# Side-chain replacements in a minibinder against a bacterial SRPBCC family protein

Target, a bacterial SRPBCC family protein: MIVDAQVTIQAPRAAVWAAVADIEHSASMVSGILGIEIVERPAVGLTGLRRRETRDFFGKPATVEKWITEAAEGAYYRTRAESDGCVFLATMQVVDGADGTTILSTVHDSQPVNLGARLMMLPMGLLFKRVARKALRRDIRAAVEEPGRHAIH

Starting minibinder: MSEEEIREIAYEFQNALDEIDDYRMDLIEGLQRGDGEEVERVLREMRAFADRLARQLRELGVDVSVRLS

Predicted starting complex, target first:
């Protein structure tokens, strides 16, 4: 199942990139993140950065290990995590938008690695789509089909 | 836009999508164990999460587009 989301930020691409590439800093600004521990730091760039992230999940701490498998400075990075027969891939991308803005795009992709996981993901994906579409339609003005063309205010 | 405002929008946006992955993992685990009460709890919380996500992004004053495939 793929979730593809975008937000337009009223700032130059370099400024948005500096924020999203500063991975450790998010723990100080996101209340749901209890901590981030760097497990492995590459000598150059982001590729190979491995972290252990602990989050408050329904009142209990949950820890997941994530690592950056691919990065292009100033453009994107891809993060991988694995759990219980699934591979989770998150691609974070920044591109220039209109009038000096930046489009921040995220694609989350859940890939089952075996038949049992594939069968479980189908009903979950349909249910999540229903719930997400209902909430987003009600509460957010979204450019569901043409992102960036509807970035206003 | 200040550096702090940029970080607030970017980090809350990224975190919201990371929480989607957390719900996916819990649902898979509950289904694998056959724990019907855990599955029902996770589904209930996904509904509350979707409502919370919409509110948080609206409070940041930005338009968001989402596509599910």
């Amino acid at each position: 199942m793929i979730v593809d989301a975008q937000v337009t930020i009223q700032a130059p691409r370099a400024a948005v990139w500096a924020a999203v590439a500063d991975i450790e800093h998010s723990a100080s600004m996101v209340s749901g993140i209890l901590g981030i521990e760097i497990v492995e730091r590459p000598a150059v760039g982001l590729t190979g950065l491995r972290r252990r992230e602990t989050r408050d999940f329904f009142g209990k701490p949950a820890t997941v290990e994530k690592w950056i498998t691919e990065a292009a400075e100033g453009a994107y990075y891809r993060t991988r995590a694995e759990s219980d027969g699934c591979v989770f891939l998150a691609t974070m991308q920044v591109v220039d938008g209109a009038d000096g803005t930046t489009i921040l795009s995220t694609v989350h992709d859940s890939q089952p690695v075996n038949l049992g996981a594939r069968l479980m993901m189908l009903p979950m994906g349909l249910l999540f789509k229903r719930v997400a579409r209902k909430a987003l339609r009600r509460d957010i003005r979204a450019a569901v089909e043409e992102p960036g063309r509807h970035a206003i205010h | 836009m200040s550096e702090e405002e940029i970080r607030e929008i970017a980090y809350e946006f990224q975190n919201a999508l990371d929480e989607i992955d957390d719900y996916r993992m819990d649902l898979i685990e509950g289904l694998q164990r056959g724990d019907g009460e855990e599955v029902e709890r996770v589904l209930r919380e996904m509904r509350a999460f979707a409502d919370r996500l919409a509110r948080q992004l609206r409070e940041l004053g930005v338009d968001v587009s989402v596509r599910l495939s």

None of these binders has been made or assayed, and all structures and binding effects are predictions.

## Helix 1 and accompanying sites

Round 1 combines p.Gln14Met and p.Asp26Ala in the binder's first helix, and the modelled interface improves. Met14 gives up a hydrogen bond to target Tyr77 but still lies against target Val20 and Met92, while Ala26 keeps the contact with target Phe57. Nonpolar side chains probably suit these hydrophobic partners, although the pose also shifts. Both replacements enter the baseline, the design on which subsequent changes are made.

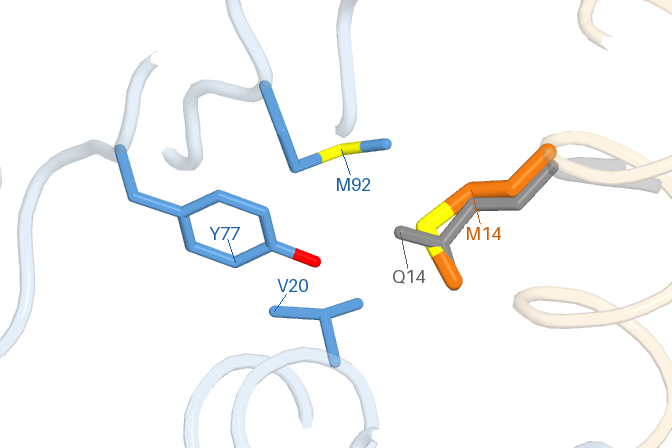
The p.Gln14Met site, with the old side chain gray, the new one orange, and target Val20, Tyr77 and Met92 blue. Throughout, dashed lines are the polar contacts of just the one model drawn; the description keeps to bonds found in a majority of the models.

In round 2, p.Arg7Ala and p.Asp22Glu leave predicted affinity about the same. Ala7 loses arginine's salt bridge to target Asp22, and binder Glu22 rests against target Arg55 and Phe57 without the former salt bridge to Arg55. Neither charge pair appears essential, and the baseline is kept.

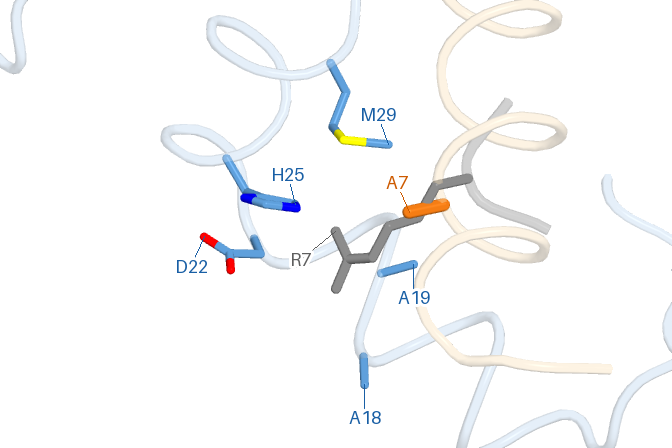
Replacement p.Arg7Ala beside target Ala19, Asp22, His25 and Met29.

Round 3 introduces p.Asn15Arg and p.Arg55Glu, with no appreciable change in rank. Binder Arg15 still contacts target Val30 but trades a hydrogen bond to target Arg55 for a close approach of like charges, which the shifted pose seems to tolerate. Binder position 55, in helix 2, has no stable target contact in either form. Neither replacement is retained.

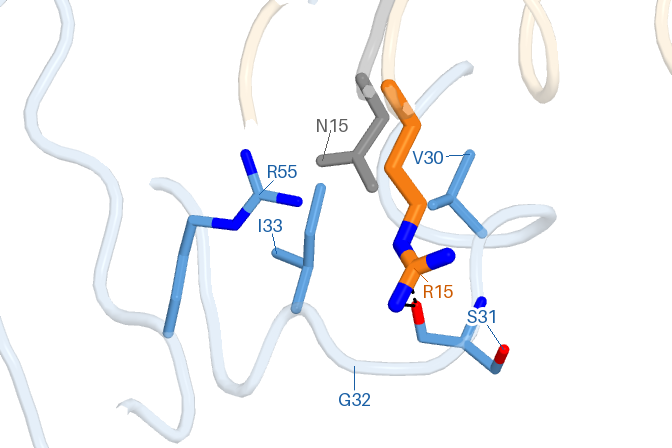
Replacement p.Asn15Arg with target Val30, Ile33 and Arg55.

## The strand and its flanking loops, with changes in the helices

With p.Arg7Leu, p.Arg41Val and p.Val64Lys, round 4 ranks far worse. In the baseline, binder Arg7 pairs with target Asp22, Arg41 hydrogen-bonds to the backbone of target Phe58, and the strand's Val64 touches target Ala5. The variant cannot be placed reliably, so its contacts are unknown, and it is discarded. Charge at the nonpolar strand contact is one possible cause.

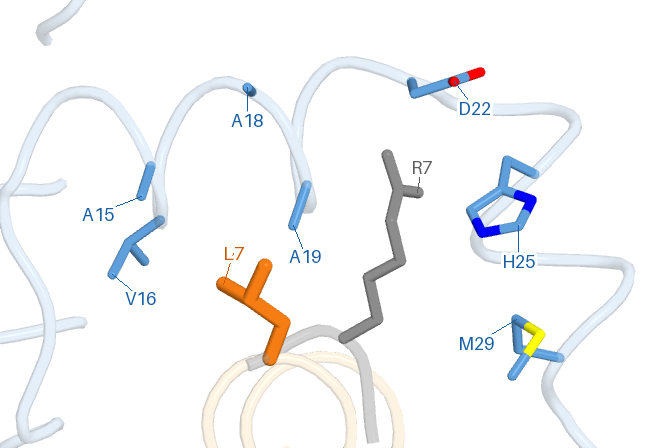
The p.Arg7Leu site with target Ala19, Asp22, His25 and Met29.

Round 5, p.Gln32Met with p.Val64Ala, is predicted to boost binding. Both positions keep their partners, target Asp84 and Ala5 respectively, while binder Phe49 gains contact with target Phe128. A smaller residue at binder position 64 may let the strand settle more comfortably, but its effect cannot be separated from that of Met32. Both join the baseline.

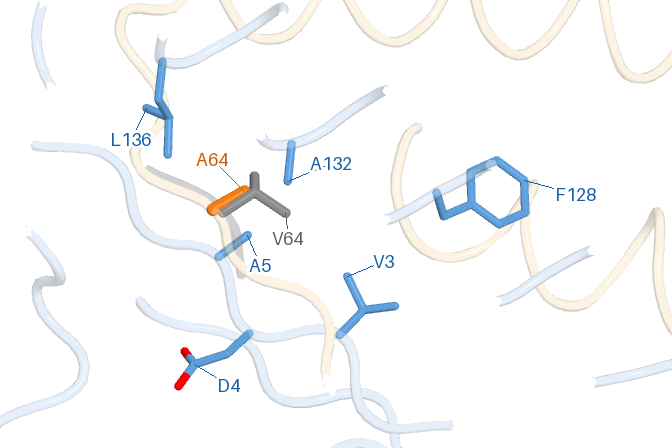
Replacement p.Val64Ala near target Val3, Ala5, Phe128 and Leu136.

Round 6 makes p.Phe13Leu, p.Arg67Gln and p.Leu68Gln, and predicted affinity is lower. In helix 1, Leu13 reaches target Val7, Leu104 and Thr106 but misses Ala5 and Gln6, which the ring also covers. Gln67 preserves the backbone hydrogen bond to target Ile2 without the packing, and Gln68 only grazes target Gly125, leucine's partner. Reduced nonpolar coverage is a plausible cause, and the baseline stands.

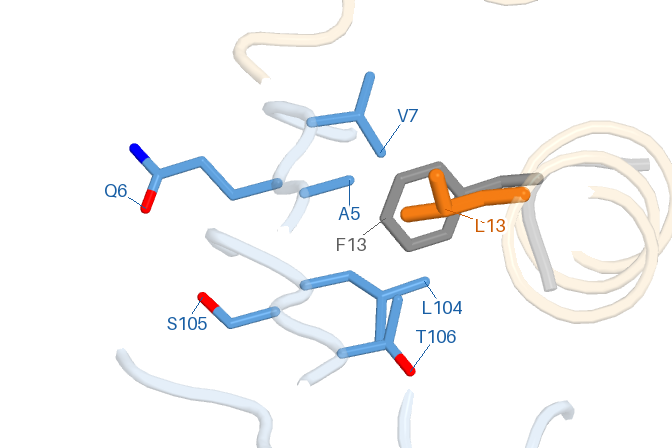
Replacement p.Phe13Leu against target Ala5, Val7, Leu104 and Thr106.

In round 7, p.Val62Ala and p.Arg67Lys together are expected to hurt. The binder's loop residue Val62 lies against target Ala5 and Val7, whereas alanine scarcely reaches Val7. The backbone hydrogen bond from position 67 moves from target Ile2 to Asp4, suggesting that the strand slips along its partner. The pair is dropped.

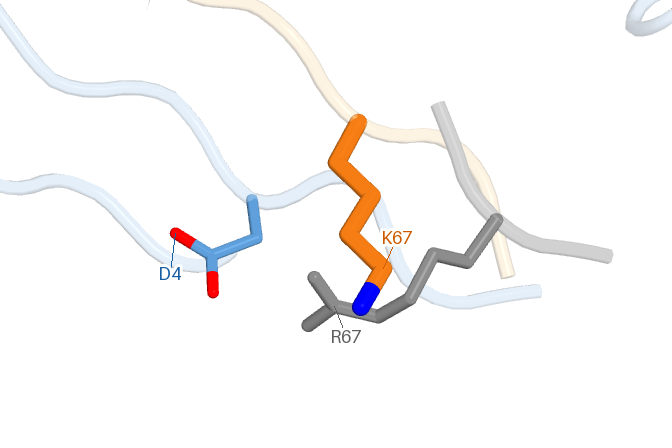
Replacement p.Arg67Lys beside target Asp4, with the old binder superimposed on the new pose.

Round 8 pairs p.Tyr11Ser with p.Val66Glu, and the modelled interface deteriorates. Ser11 hydrogen-bonds to the backbone of target Ser26 instead of Ala19 and lacks the ring's packing across target Ala19, His25, Ser26 and Met29. Glu66 loses target Val3 and Lys129 and brings a charge beside target Phe128. Either replacement could weaken hydrophobic packing, and neither is kept.

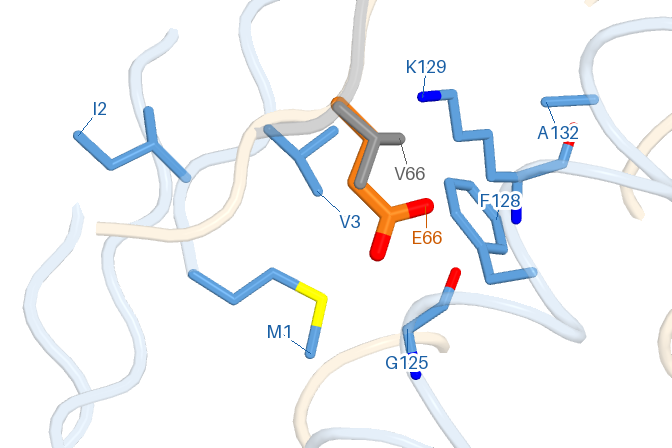
Replacement p.Val66Glu among target Met1, Val3, Phe128 and Lys129.

The round 9 replacements, p.Val42Leu and p.Val62Ala, are predicted to diminish binding. Leu42 adds a contact from helix 2 to target Phe58, but position 62 lets go of target Ala5 and Val7. The pose moves, and binder Asn15 loses its hydrogen bond to target Arg55. These losses apparently outweigh the gain, so the baseline remains.

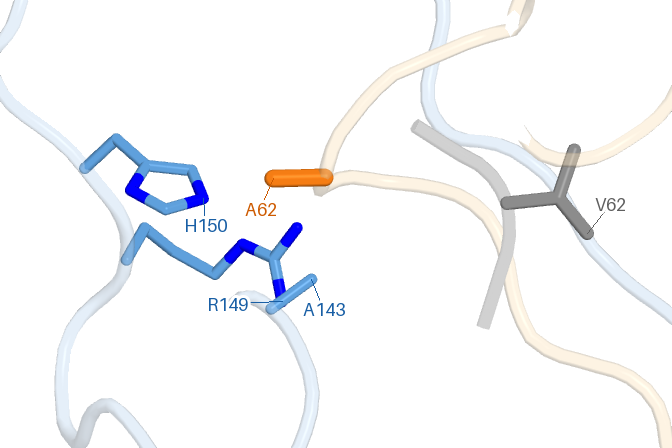
Replacement p.Val62Ala with target Ala143, Arg149 and His150, the old binder overlaid on the new pose.

Round 10 combines p.Tyr11Phe with p.Arg67Lys and ranks worse. Without the hydroxyl, Phe11 cannot hydrogen-bond to the backbone of target Ala19, and it lies against target Val20 and Ser26. Lys67 again bonds to the backbone of target Asp4 instead of Ile2 in a shifted pose. The repetition suggests that lysine disturbs strand alignment, although it is not tested alone. Both are set aside.

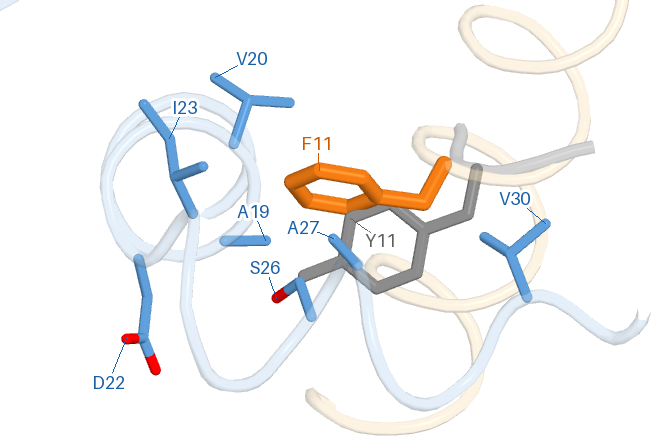
Replacement p.Tyr11Phe near target Ala19, Val20 and Ser26.

## The middle of helix 1, helix 2 and the strand entrance

In round 11, p.Asp18Val, p.Asp22Gln and p.Leu53Tyr lower predicted affinity. Val18 forfeits salt bridges to target Arg55 and Lys66, while Gln22 stays against target Phe57. Tyr53 leaves leucine's partners, target Phe128 and Val131, and only brushes Leu136 as the pose changes. Lost charge pairing and a poorly fitting ring may both contribute, and the baseline is unchanged.

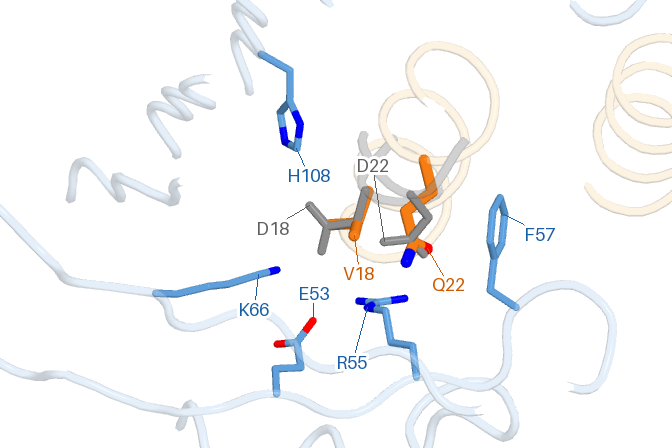
Replacements p.Asp18Val and p.Asp22Gln with target Glu53, Arg55, Phe57 and Lys66.

Round 12 brings p.Asp21Ser, p.Asp51His and p.Asp63Lys, a combination expected to hurt. Ser21 preserves the contact with target Phe88 and the hydrogen bond to target His108, so the cost probably lies elsewhere. His51 loses a salt bridge to target Lys134, and the backbone bond of position 63 moves from target Gln6 to Thr8 as the binder repositions. None is carried forward.

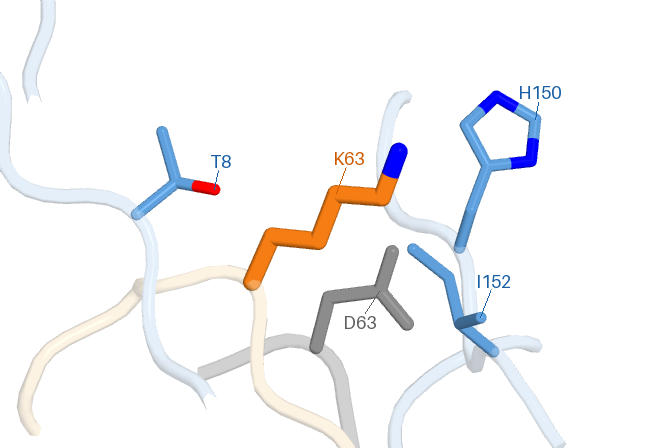
Replacement p.Asp63Lys near target Thr8, His150 and Ile152, with the old binder overlaid on the new pose.

With p.Leu17Glu, p.Ile20Met and p.Leu53Val in round 13, the modelled interface deteriorates sharply. Glu17 gains a hydrogen bond to target His108 but loses target Ala5. Met20 loses target Phe128 and hardly reaches Val3, while Val53 disengages from target Phe128 and Val131. The pose shifts, plausibly because a largely hydrophobic patch acquires a charge while losing packing. The baseline is retained.

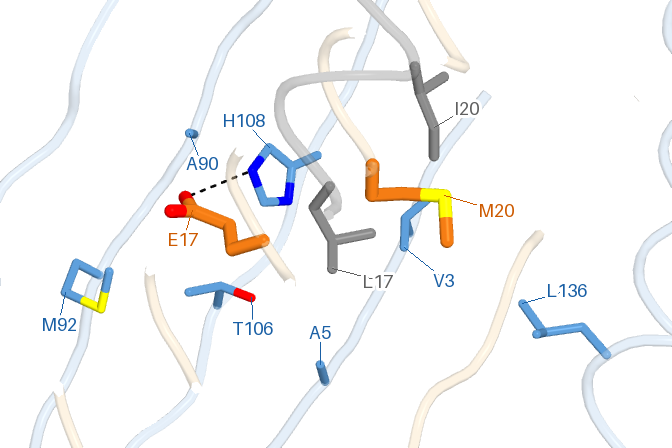
Replacements p.Leu17Glu and p.Ile20Met facing target Val3, Ala5, Thr106 and His108.

Round 14 joins p.Val62Ala to p.Asp63Thr, and predicted affinity is higher. Ala62 holds target Val7 and Thr63 keeps the backbone bond to target Gln6, although contacts with target Ala5 and Leu136 disappear. The contacts do not explain the gain. Threonine's preference for strand conformations may help, since Ala62 without it appears in two lower-ranked designs. Both replacements enter the baseline.

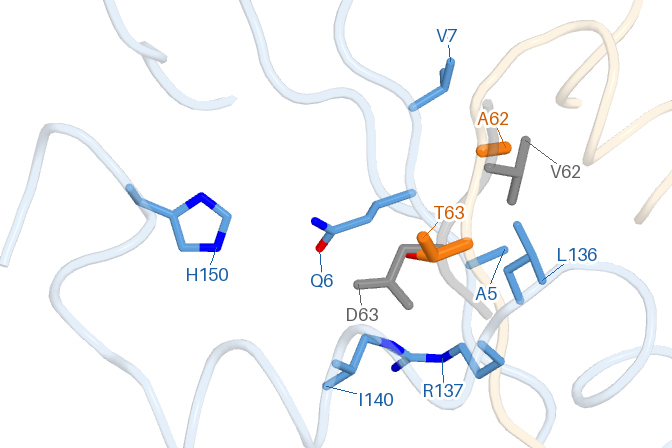
Replacements p.Asp63Thr and p.Val62Ala alongside target Ala5, Gln6, Val7 and Leu136.

## The outer turns of helix 1 and the binder's tail

Round 15, comprising p.Tyr11Phe, p.Met25Leu and p.Val66Ile, is predicted to diminish binding. Phe11 again lacks the bond to target Ala19. Leu25 loses methionine's contacts with target Val64, Ser83 and Phe88, and Ile66 exchanges target Met1, Val3, Phe128 and Lys129 for Ala5. Shape may therefore matter even among hydrophobic residues. The set is not adopted.

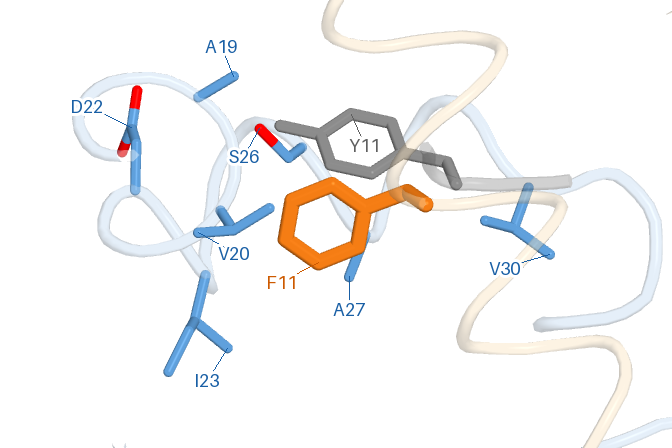
Replacement p.Tyr11Phe beside target Ala19, Val20, Ile23 and Ser26.

In round 16, the design carrying p.Met25Leu and p.Leu68Phe ranks far worse. Where Leu68 touches only target Gly125, phenylalanine reaches target Val3, Lys129, Ala132, Arg133 and Leu136. However, Leu25 trades target Val64 and Ser83 for Phe57, and in the altered pose binder Ile20, Tyr23 and Arg24 lose target Val3, Phe57 and Phe88, respectively. Extra packing at the tail may come at the expense of helix 1, and the baseline stays.

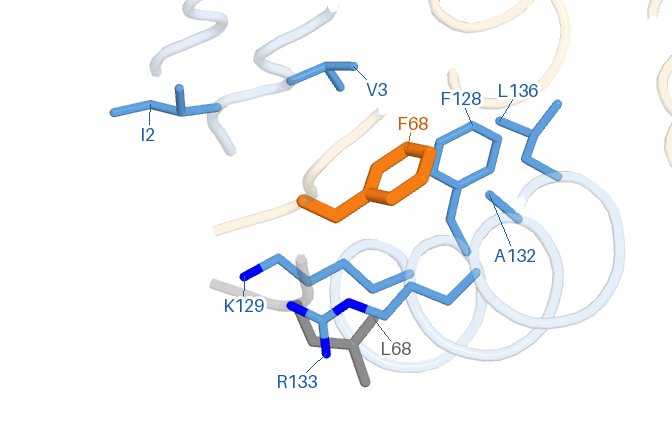
Replacement p.Leu68Phe among target Val3, Lys129, Arg133 and Leu136, with the old binder superimposed on the new pose.

Round 17 makes p.Ala10Val, p.Tyr11Phe and p.Leu31Tyr, which together are expected to help. Val10 rests against target Ala19, Val20 and Leu104, where alanine makes only glancing contact. Tyr31 extends its position's reach from target Gly116 to Ala117 and Met120. Phe11 keeps target Ser26 and Met29 without the hydrogen bond to Ala19. Added packing at positions 10 and 31 is the likeliest explanation, although no effect is isolated. All three are retained.

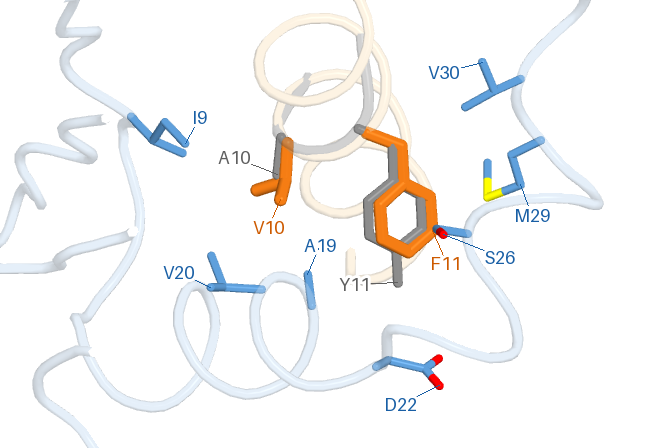
Replacements p.Tyr11Phe and p.Ala10Val with target Ala19, Val20, Ser26 and Met29.

## The interface as a whole

The best design overall accumulates the replacements of rounds 1, 5, 14 and 17. It ranks far better than the starting minibinder, and its interface is predicted with confidence.

Final sequence: MSEEEIREIVFEFMNALDEIDDYRMALIEGYMRGDGEEVERVLREMRAFADRLARQLRELGATASVRLS

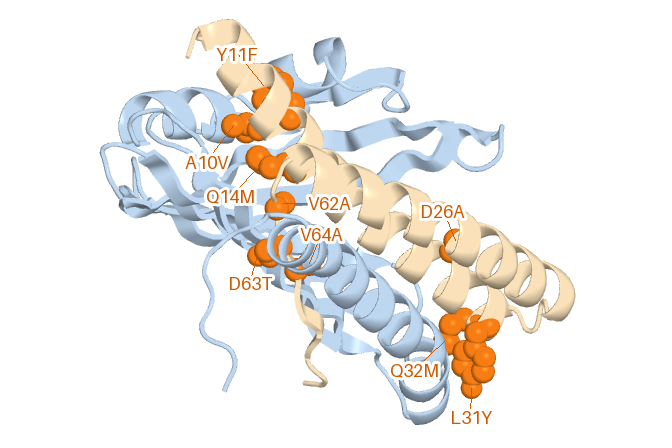
The final complex, with the target pale blue, the binder pale orange, and side chains that differ from the start as orange spheres.

The predictions favor a long, mostly hydrophobic face on binder helix 1, although every preference is inferred from combined replacements. This face has aliphatic side chains at 10, 17 and 20, aromatic rings at 11, 13 and 31, and methionine at 14 and 25. Binder Leu53 covers target Phe128 and Val131, and aspartates at binder positions 18 and 51 appear to suit nearby basic target residues. The favored strand pairs its backbone with target Ile2, Asp4 and Gln6, using binder Thr63, Ala64, Ser65, Val66 and Arg67.

The predictions disfavor combinations that put charge at binder positions 17, 64 or 66, remove the rings at 11 or 13, or place leucine at 25 or lysine at 63 or 67. Alanine at 62 is favored only alongside Thr63, and extra local contacts are not expected to help when they disrupt helix packing or strand alignment.